# Recognizing an exposed hydrophobic loop on a chalcone isomerase domain

Exposed nonpolar side chains offer a binder something to bury, but covering them must not strand the polar groups nearby. This was the problem posed by a bacterial chalcone isomerase domain-containing protein, where a protruding hydrophobic stretch lay near polar loop residues and a helix bearing both charges.

Target sequence: MVAIMLLTAGPSAHAVTVEGVTFAETYQVEDTELHLRGSGLLRYLVFIKAYVGAFYLLPQEDARQALGPTPRRLELEYFHTISASDFADATRQKIADNVTADTLAALSARLEQFNALYRDVQPGDRYALTYRPGDGTELSLNGTPLGRIAGDDFAAAVFAIWLGTDPIDNDFRDALLGVQ

Starting 68-residue minibinder: NHKGKKVRMKFIYTEEEKKENRKHAYERLDMYARILRERGGELTEDERDDILFRMDMLRDSLENIAKQ

Structures and outcomes alike were computed, with every verdict on binding drawn from how a predicted interface scored. Each round mutated the parent, the best binder so far. Residues belong to the binder unless marked as the target's.

## The extended loop

Round 1 combined Arg8Phe and Glu17Lys, at residues that grazed target Tyr44 and His80, respectively. The predicted effect was strongly negative. No reliable pose emerged, and such faint original contacts did not explain the loss.

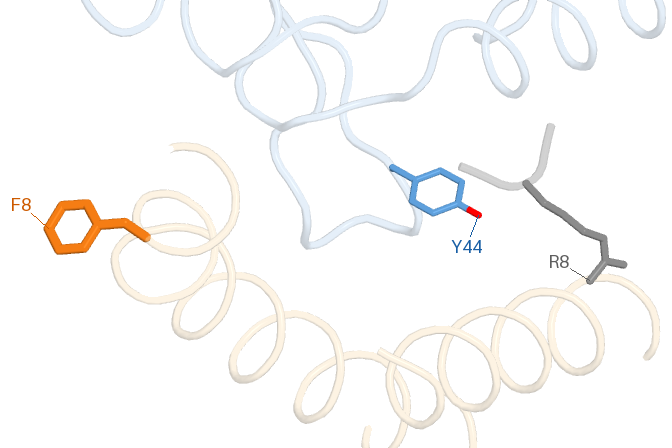
Arg8Phe near target Tyr44, overlaid on the parent's pose, with the old side chain gray, the new one orange and target residues blue. In every panel, a dashed line is a polar contact in that particular model; the text goes by what most predictions agree on, which may be fewer bonds.

Round 2 introduced Lys6Arg, Ile12Thr and Tyr13Asn. Lys6 brushed target Gln93, Ile12 lay against target Thr81 and shared a backbone hydrogen bond with it, and Tyr13 rested on target His80. The variant scored far below the parent and could not be placed with confidence. Smaller, polar side chains at 12 and 13 may have given up useful packing.

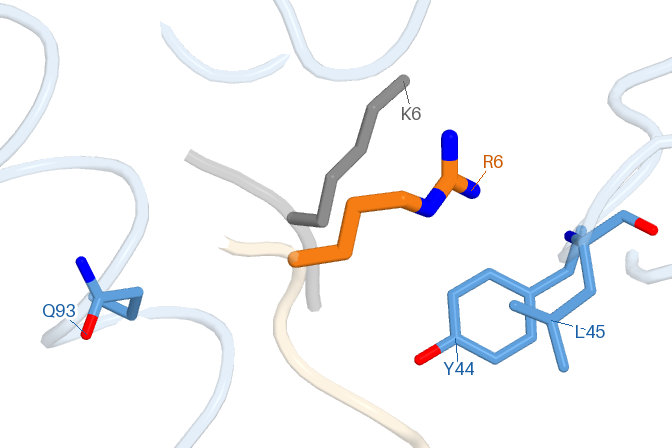
Lys6Arg with target Tyr44, Leu45 and Gln93.

In round 3 came Met9Phe, Lys10Tyr and His24Trp. Met9 packed against target Tyr44 and hydrogen-bonded to it through the backbone, Lys10 touched target Asp86, and His24 met target Phe47. Predicted affinity fell sharply, leaving the pose uncertain. Three bulkier aromatics may have been hard to accommodate.

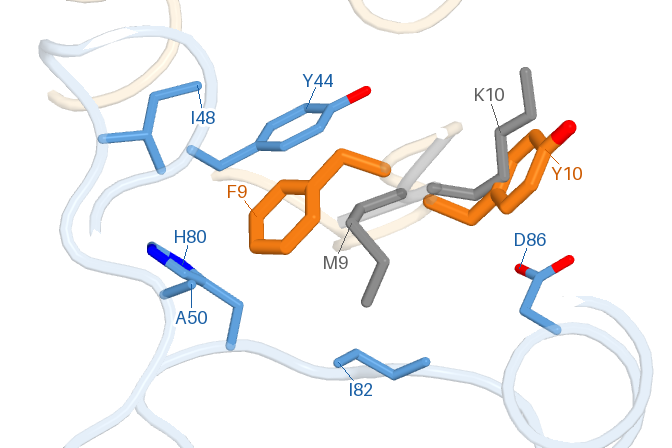
Met9Phe and Lys10Tyr, overlaid on the parent's pose, near target Tyr44, His80 and Asp86.

Round 4 paired Met9Phe with Phe11Met, replacing a ring nestled among target Tyr44, Ile48, Ala50, His80 and Ile82. The modelled interface deteriorated badly, with no dependable pose. Swapping the two side chains preserved composition, so the site appeared to care where the ring sat.

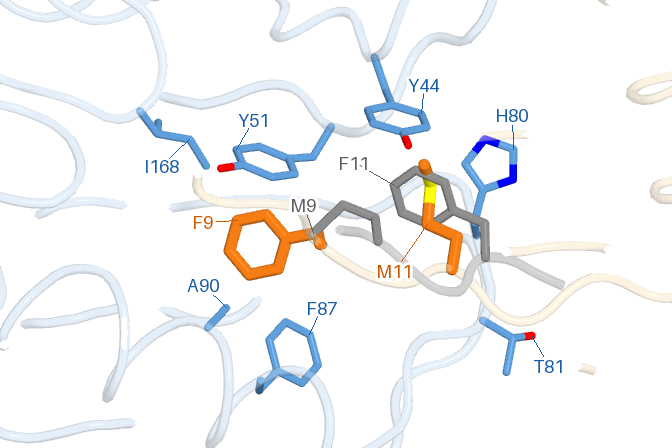
Phe11Met and Met9Phe with target Tyr44, His80, Phe87 and neighbors.

## Where loop and helices meet the target

Round 5 tested Val7Ile and Arg28Tyr. Val7 lay on Ala90 and Lys94 of the target helix, and Arg28 on target Val46 and Phe47. The pair was predicted to stabilize the complex, and this variant became the parent. Ile7 additionally reached target Gln93 and Ile168, while Tyr28 kept arginine's partners. Isoleucine's extra carbon plausibly buried more surface, though neither mutation was tested alone.

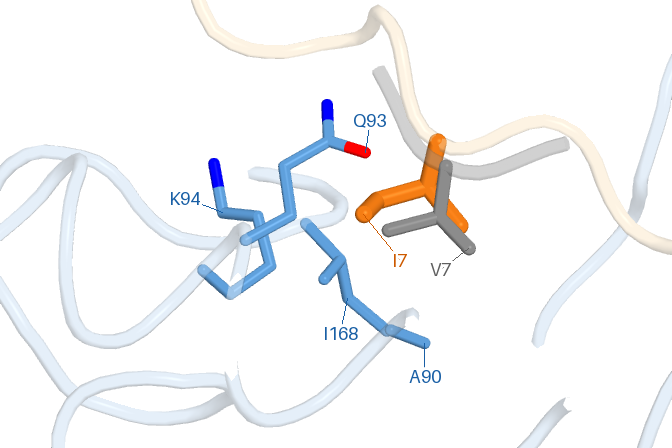
Val7Ile with target Ala90, Gln93, Lys94 and Ile168.

Glu17Lys returned in round 6 with Leu58Phe. Glu17 skimmed target His80, and Leu58 sat against target Leu45 and Phe47. The variant scored far below its parent, without a trustworthy pose. Either the charge reversal, shared with round 1, or crowding by the ring could have been responsible.

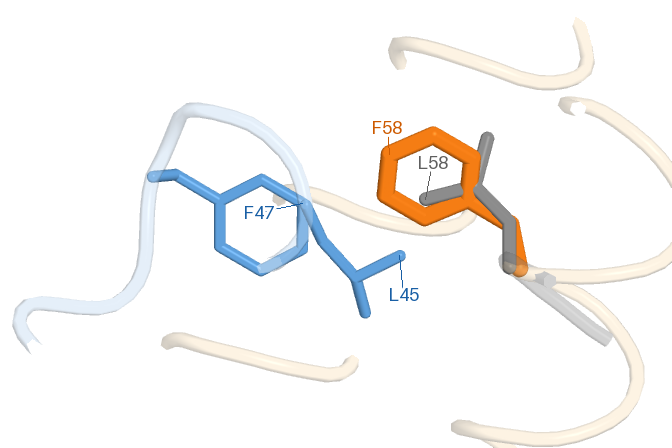
Leu58Phe, overlaid on the parent's pose, beside target Leu45 and Phe47.

Round 7 made Lys10Arg, Phe11Leu and Tyr13Trp, altering the contacts with target Asp86, the pocket around target Ile82, and target His80, respectively. Predicted affinity dropped steeply. Arg10 only grazed target Thr81 and Asp86, Leu11 missed target Ala50, and Trp13 traded target His80 for Ile48. Ile7 also lost target Ala90 and Gln93. Despite new contacts elsewhere, the loop seemed less well seated, perhaps because leucine underfilled the pocket.

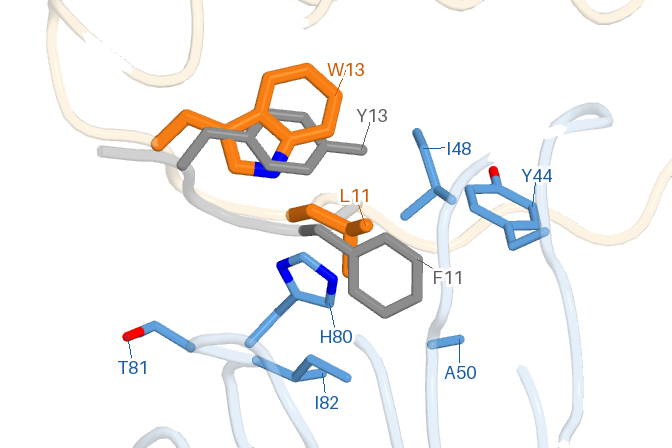
Phe11Leu and Tyr13Trp with target Ile48, Ala50, His80 and Ile82.

Round 8 brought together Lys10Arg, Ile12Leu and Glu17Arg, whose original residues touched target Asp86, Thr81 and, faintly, His80. The predicted effect was severely negative, and the pose was unresolved. Losing isoleucine's β-branch, which favors an extended backbone, was one possible cause, and another positive charge at 17 was a second.

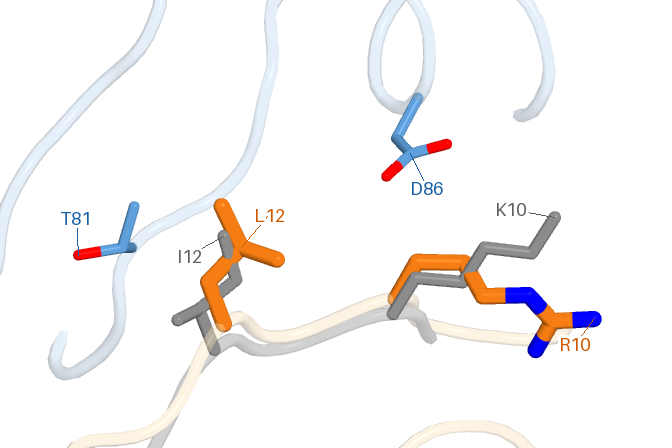
Lys10Arg and Ile12Leu near target Thr81 and Asp86.

Round 9 applied Lys10Ala, Phe11Ala and Leu58Ala to side chains contacting target Asp86, the pocket, and target Leu45 and Phe47. These were predicted to destabilize the complex greatly. No convincing pose remained, probably because methyl groups could not replace so much packing.

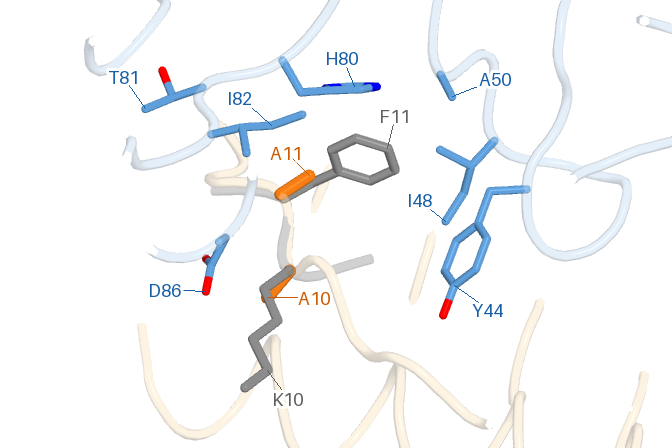
Phe11Ala and Lys10Ala, overlaid on the parent's pose, with target Tyr44, Ile82, Asp86 and neighbors.

Met9Ile and Ile12Lys, in round 10, changed residues that both packed against and hydrogen-bonded to target Tyr44 and Thr81, respectively. The variant scored well below the parent. Yet both new residues kept those interactions, so the contacts left the large decline unexplained.

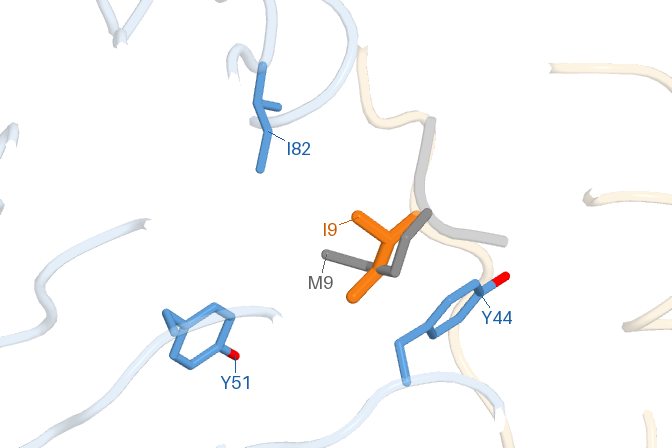
Met9Ile with target Tyr44, Tyr51 and Ile82.

Round 11 comprised Ile7Leu, Tyr13Leu and Leu58Glu. Ile7 lay along the target helix and target Ile168, Tyr13 on target His80, and Leu58 on target Leu45 and Phe47. The modelled interface deteriorated drastically, and no pose was credible. A carboxylate against nonpolar side chains was a likely liability, although the loop mutations may have contributed.

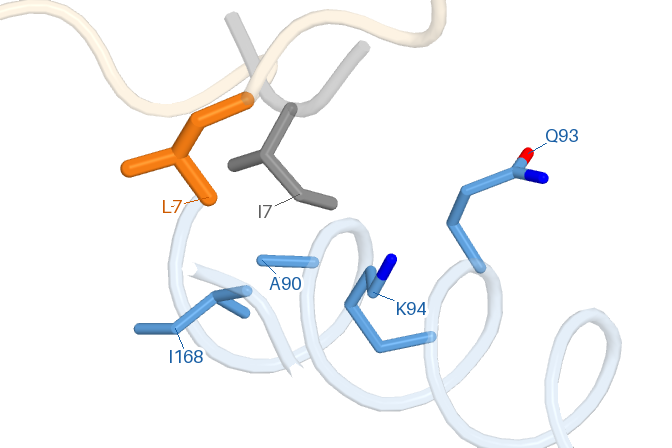
Ile7Leu with target Ala90, Gln93, Lys94 and Ile168.

Round 12 combined Lys3Ser, His24Lys and the reversion Tyr28Arg. Lys3 had no steady partner, His24 touched target Phe47, and Tyr28 covered target Val46 and Phe47. Predicted affinity held about level, and the parent was kept. Lys24 and Arg28 maintained the packing, presumably through their hydrocarbon stems. Ser3 brushed target Asp166 and Asn170, and Lys6 gained a salt bridge to target Asp169.

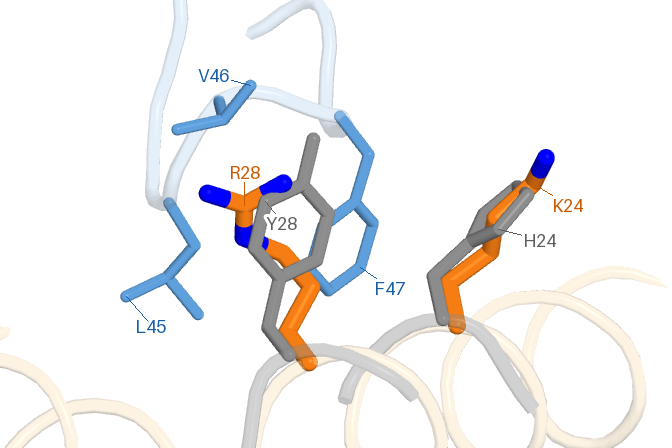
Tyr28Arg and His24Lys with target Leu45, Val46 and Phe47.

## The second helix and the interface margins

Round 13 introduced Phe53Glu and Asn64Trp in the second helix, where neither residue had a steady target contact. The modelled interface improved, and both were carried forward. Glu53 stayed clear of the target, but in a shifted pose Trp64 covered target Tyr44, Leu45 and Ile48, suggesting a gain in nonpolar burial. Lys6 paired with target Asp169 and Arg8 met target Tyr44 and Leu45, while Met9, Phe11 and Asn21 each lost a packing partner.

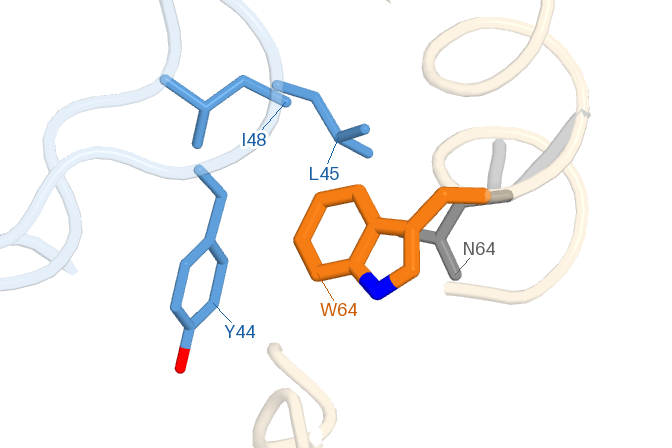
Asn64Trp with target Tyr44, Leu45 and Ile48, the old binder overlaid on the new pose.

Round 14 tried Lys3Ser and Thr44Ser, two binder positions without persistent target contacts. The predicted effect was neutral, so the parent stood. Neither serine found a partner, which probably explained the indifference.

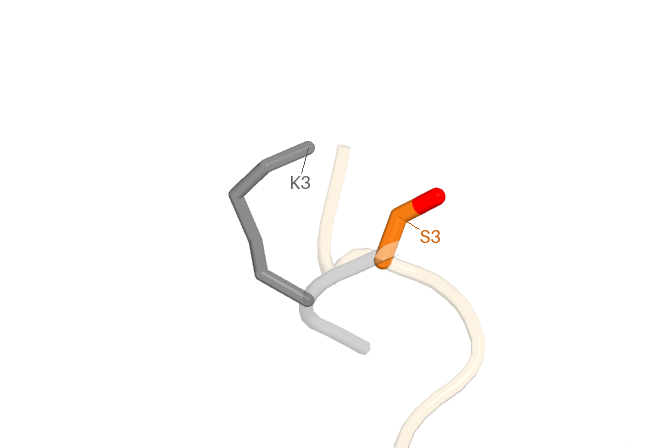
Lys3Ser, the old binder overlaid on the new pose, with no target residue close enough to draw.

In round 15 the mutations were Ile7Tyr, Phe11Tyr and Asn21His. Ile7 touched target Gln93 and Lys94, Phe11 occupied the pocket, and Asn21 met target Phe47. Predicted affinity plunged, and the binder's placement became doubtful. A hydroxyl in the pocket or a large ring against the target helix might each have fitted poorly.

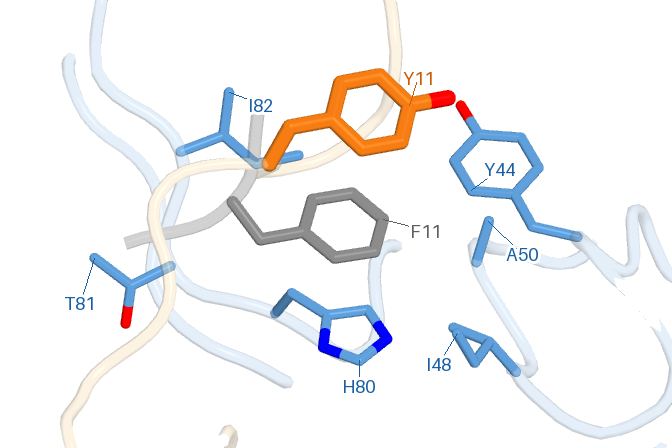
Phe11Tyr, overlaid on the parent's pose, among target Tyr44, Ala50, His80 and Ile82.

Round 16 joined Ile7Lys, at the contact with target Gln93 and Lys94, to Ser61Tyr, at a contact with target Leu45. Together they were predicted to destabilize the complex substantially. Lys7 formed a salt bridge with target Asp97 but also approached the like charge of target Lys94. Tyr61 added target Ile48, while Lys6 and Arg8 lost their contacts from round 13. Repulsion may have offset the new ion pair, though the tyrosine could have shared the blame.

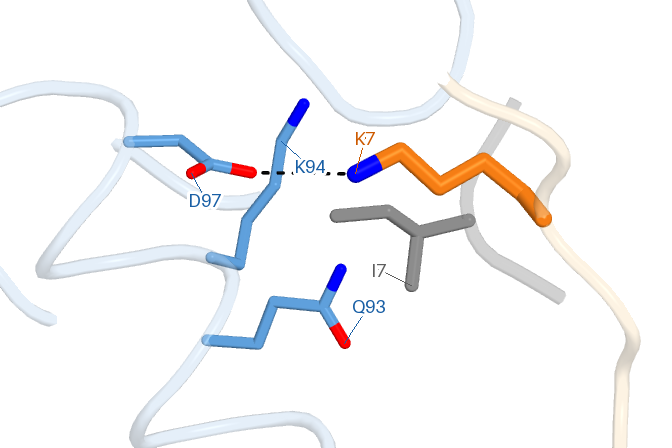
Ile7Lys with target Gln93, Lys94 and Asp97.

Round 17 tested Lys3Ser, Arg39Glu and Ser61Leu. Of the old residues, only Ser61 steadily touched the target, at Leu45. The variant scored above the parent and replaced it. Leu61 spanned target Leu45, Phe47 and Ile48, making hydrophobic packing the likeliest explanation, since Ser3 merely grazed target Asp166 and Glu39 touched nothing steadily. As the pose shifted, Met9 packed against target Leu42 and Tyr44 and the Lys5 backbone bonded to target Gln93, while Lys6 and Arg8 let go.

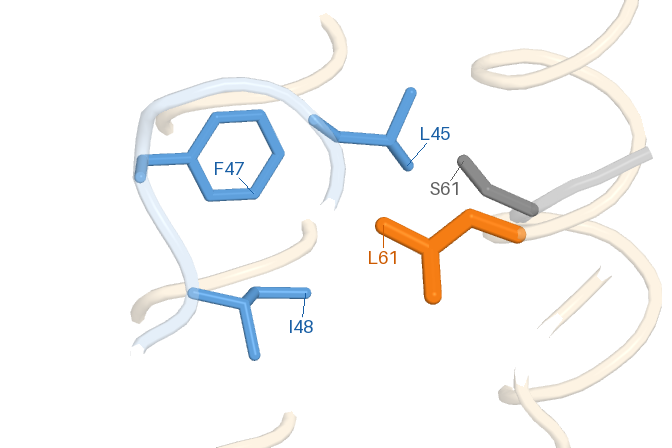
Ser61Leu with target Leu45, Phe47 and Ile48, the old binder overlaid on the new pose.

## The interface as a whole

The round 17 design was the best, scoring far above the start with a confidently predicted interface. It carried Lys3Ser, Val7Ile, Arg28Tyr, Arg39Glu, Phe53Glu, Ser61Leu and Asn64Trp, although Trp64 was no longer among the steady contacts.

Final sequence: NHSGKKIRMKFIYTEEEKKENRKHAYEYLDMYARILREEGGELTEDERDDILERMDMLRDLLEWIAKQ

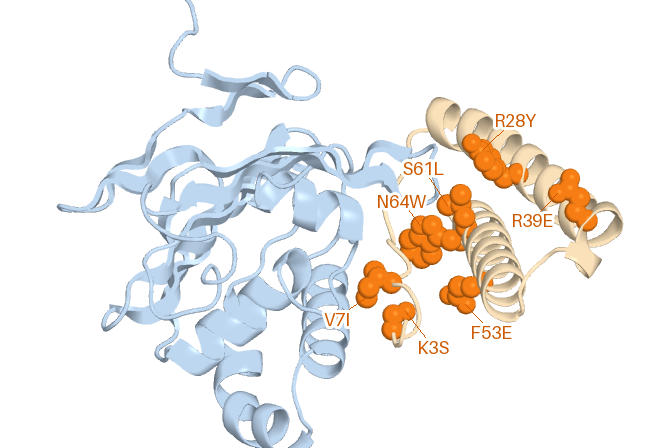
The final complex, with the target pale blue, the binder pale orange and side chains that differ from the start as orange spheres.

The predictions favored an extended loop held by backbone hydrogen bonds from Met9 to target Tyr44 and from Ile12 to target Thr81. Along it, they favored isoleucine at 7 against the target helix, flexible methionine at 9, lysine at 10 beside target Asp86, phenylalanine at 11 in the pocket, and tyrosine at 13 on target His80. They also favored covering the target's Tyr44–Ile48 stretch with nonpolar side chains, namely Met57, Leu58 and Leu61, while positions 24 and 28 tolerated either rings or long basic residues.

Because mutations came in groups, the cautions are inferences. The predictions argued against replacing Phe11, reshaping positions 9 to 13, putting positive charge at 7 or 17, and making Leu58 smaller, bulkier or charged.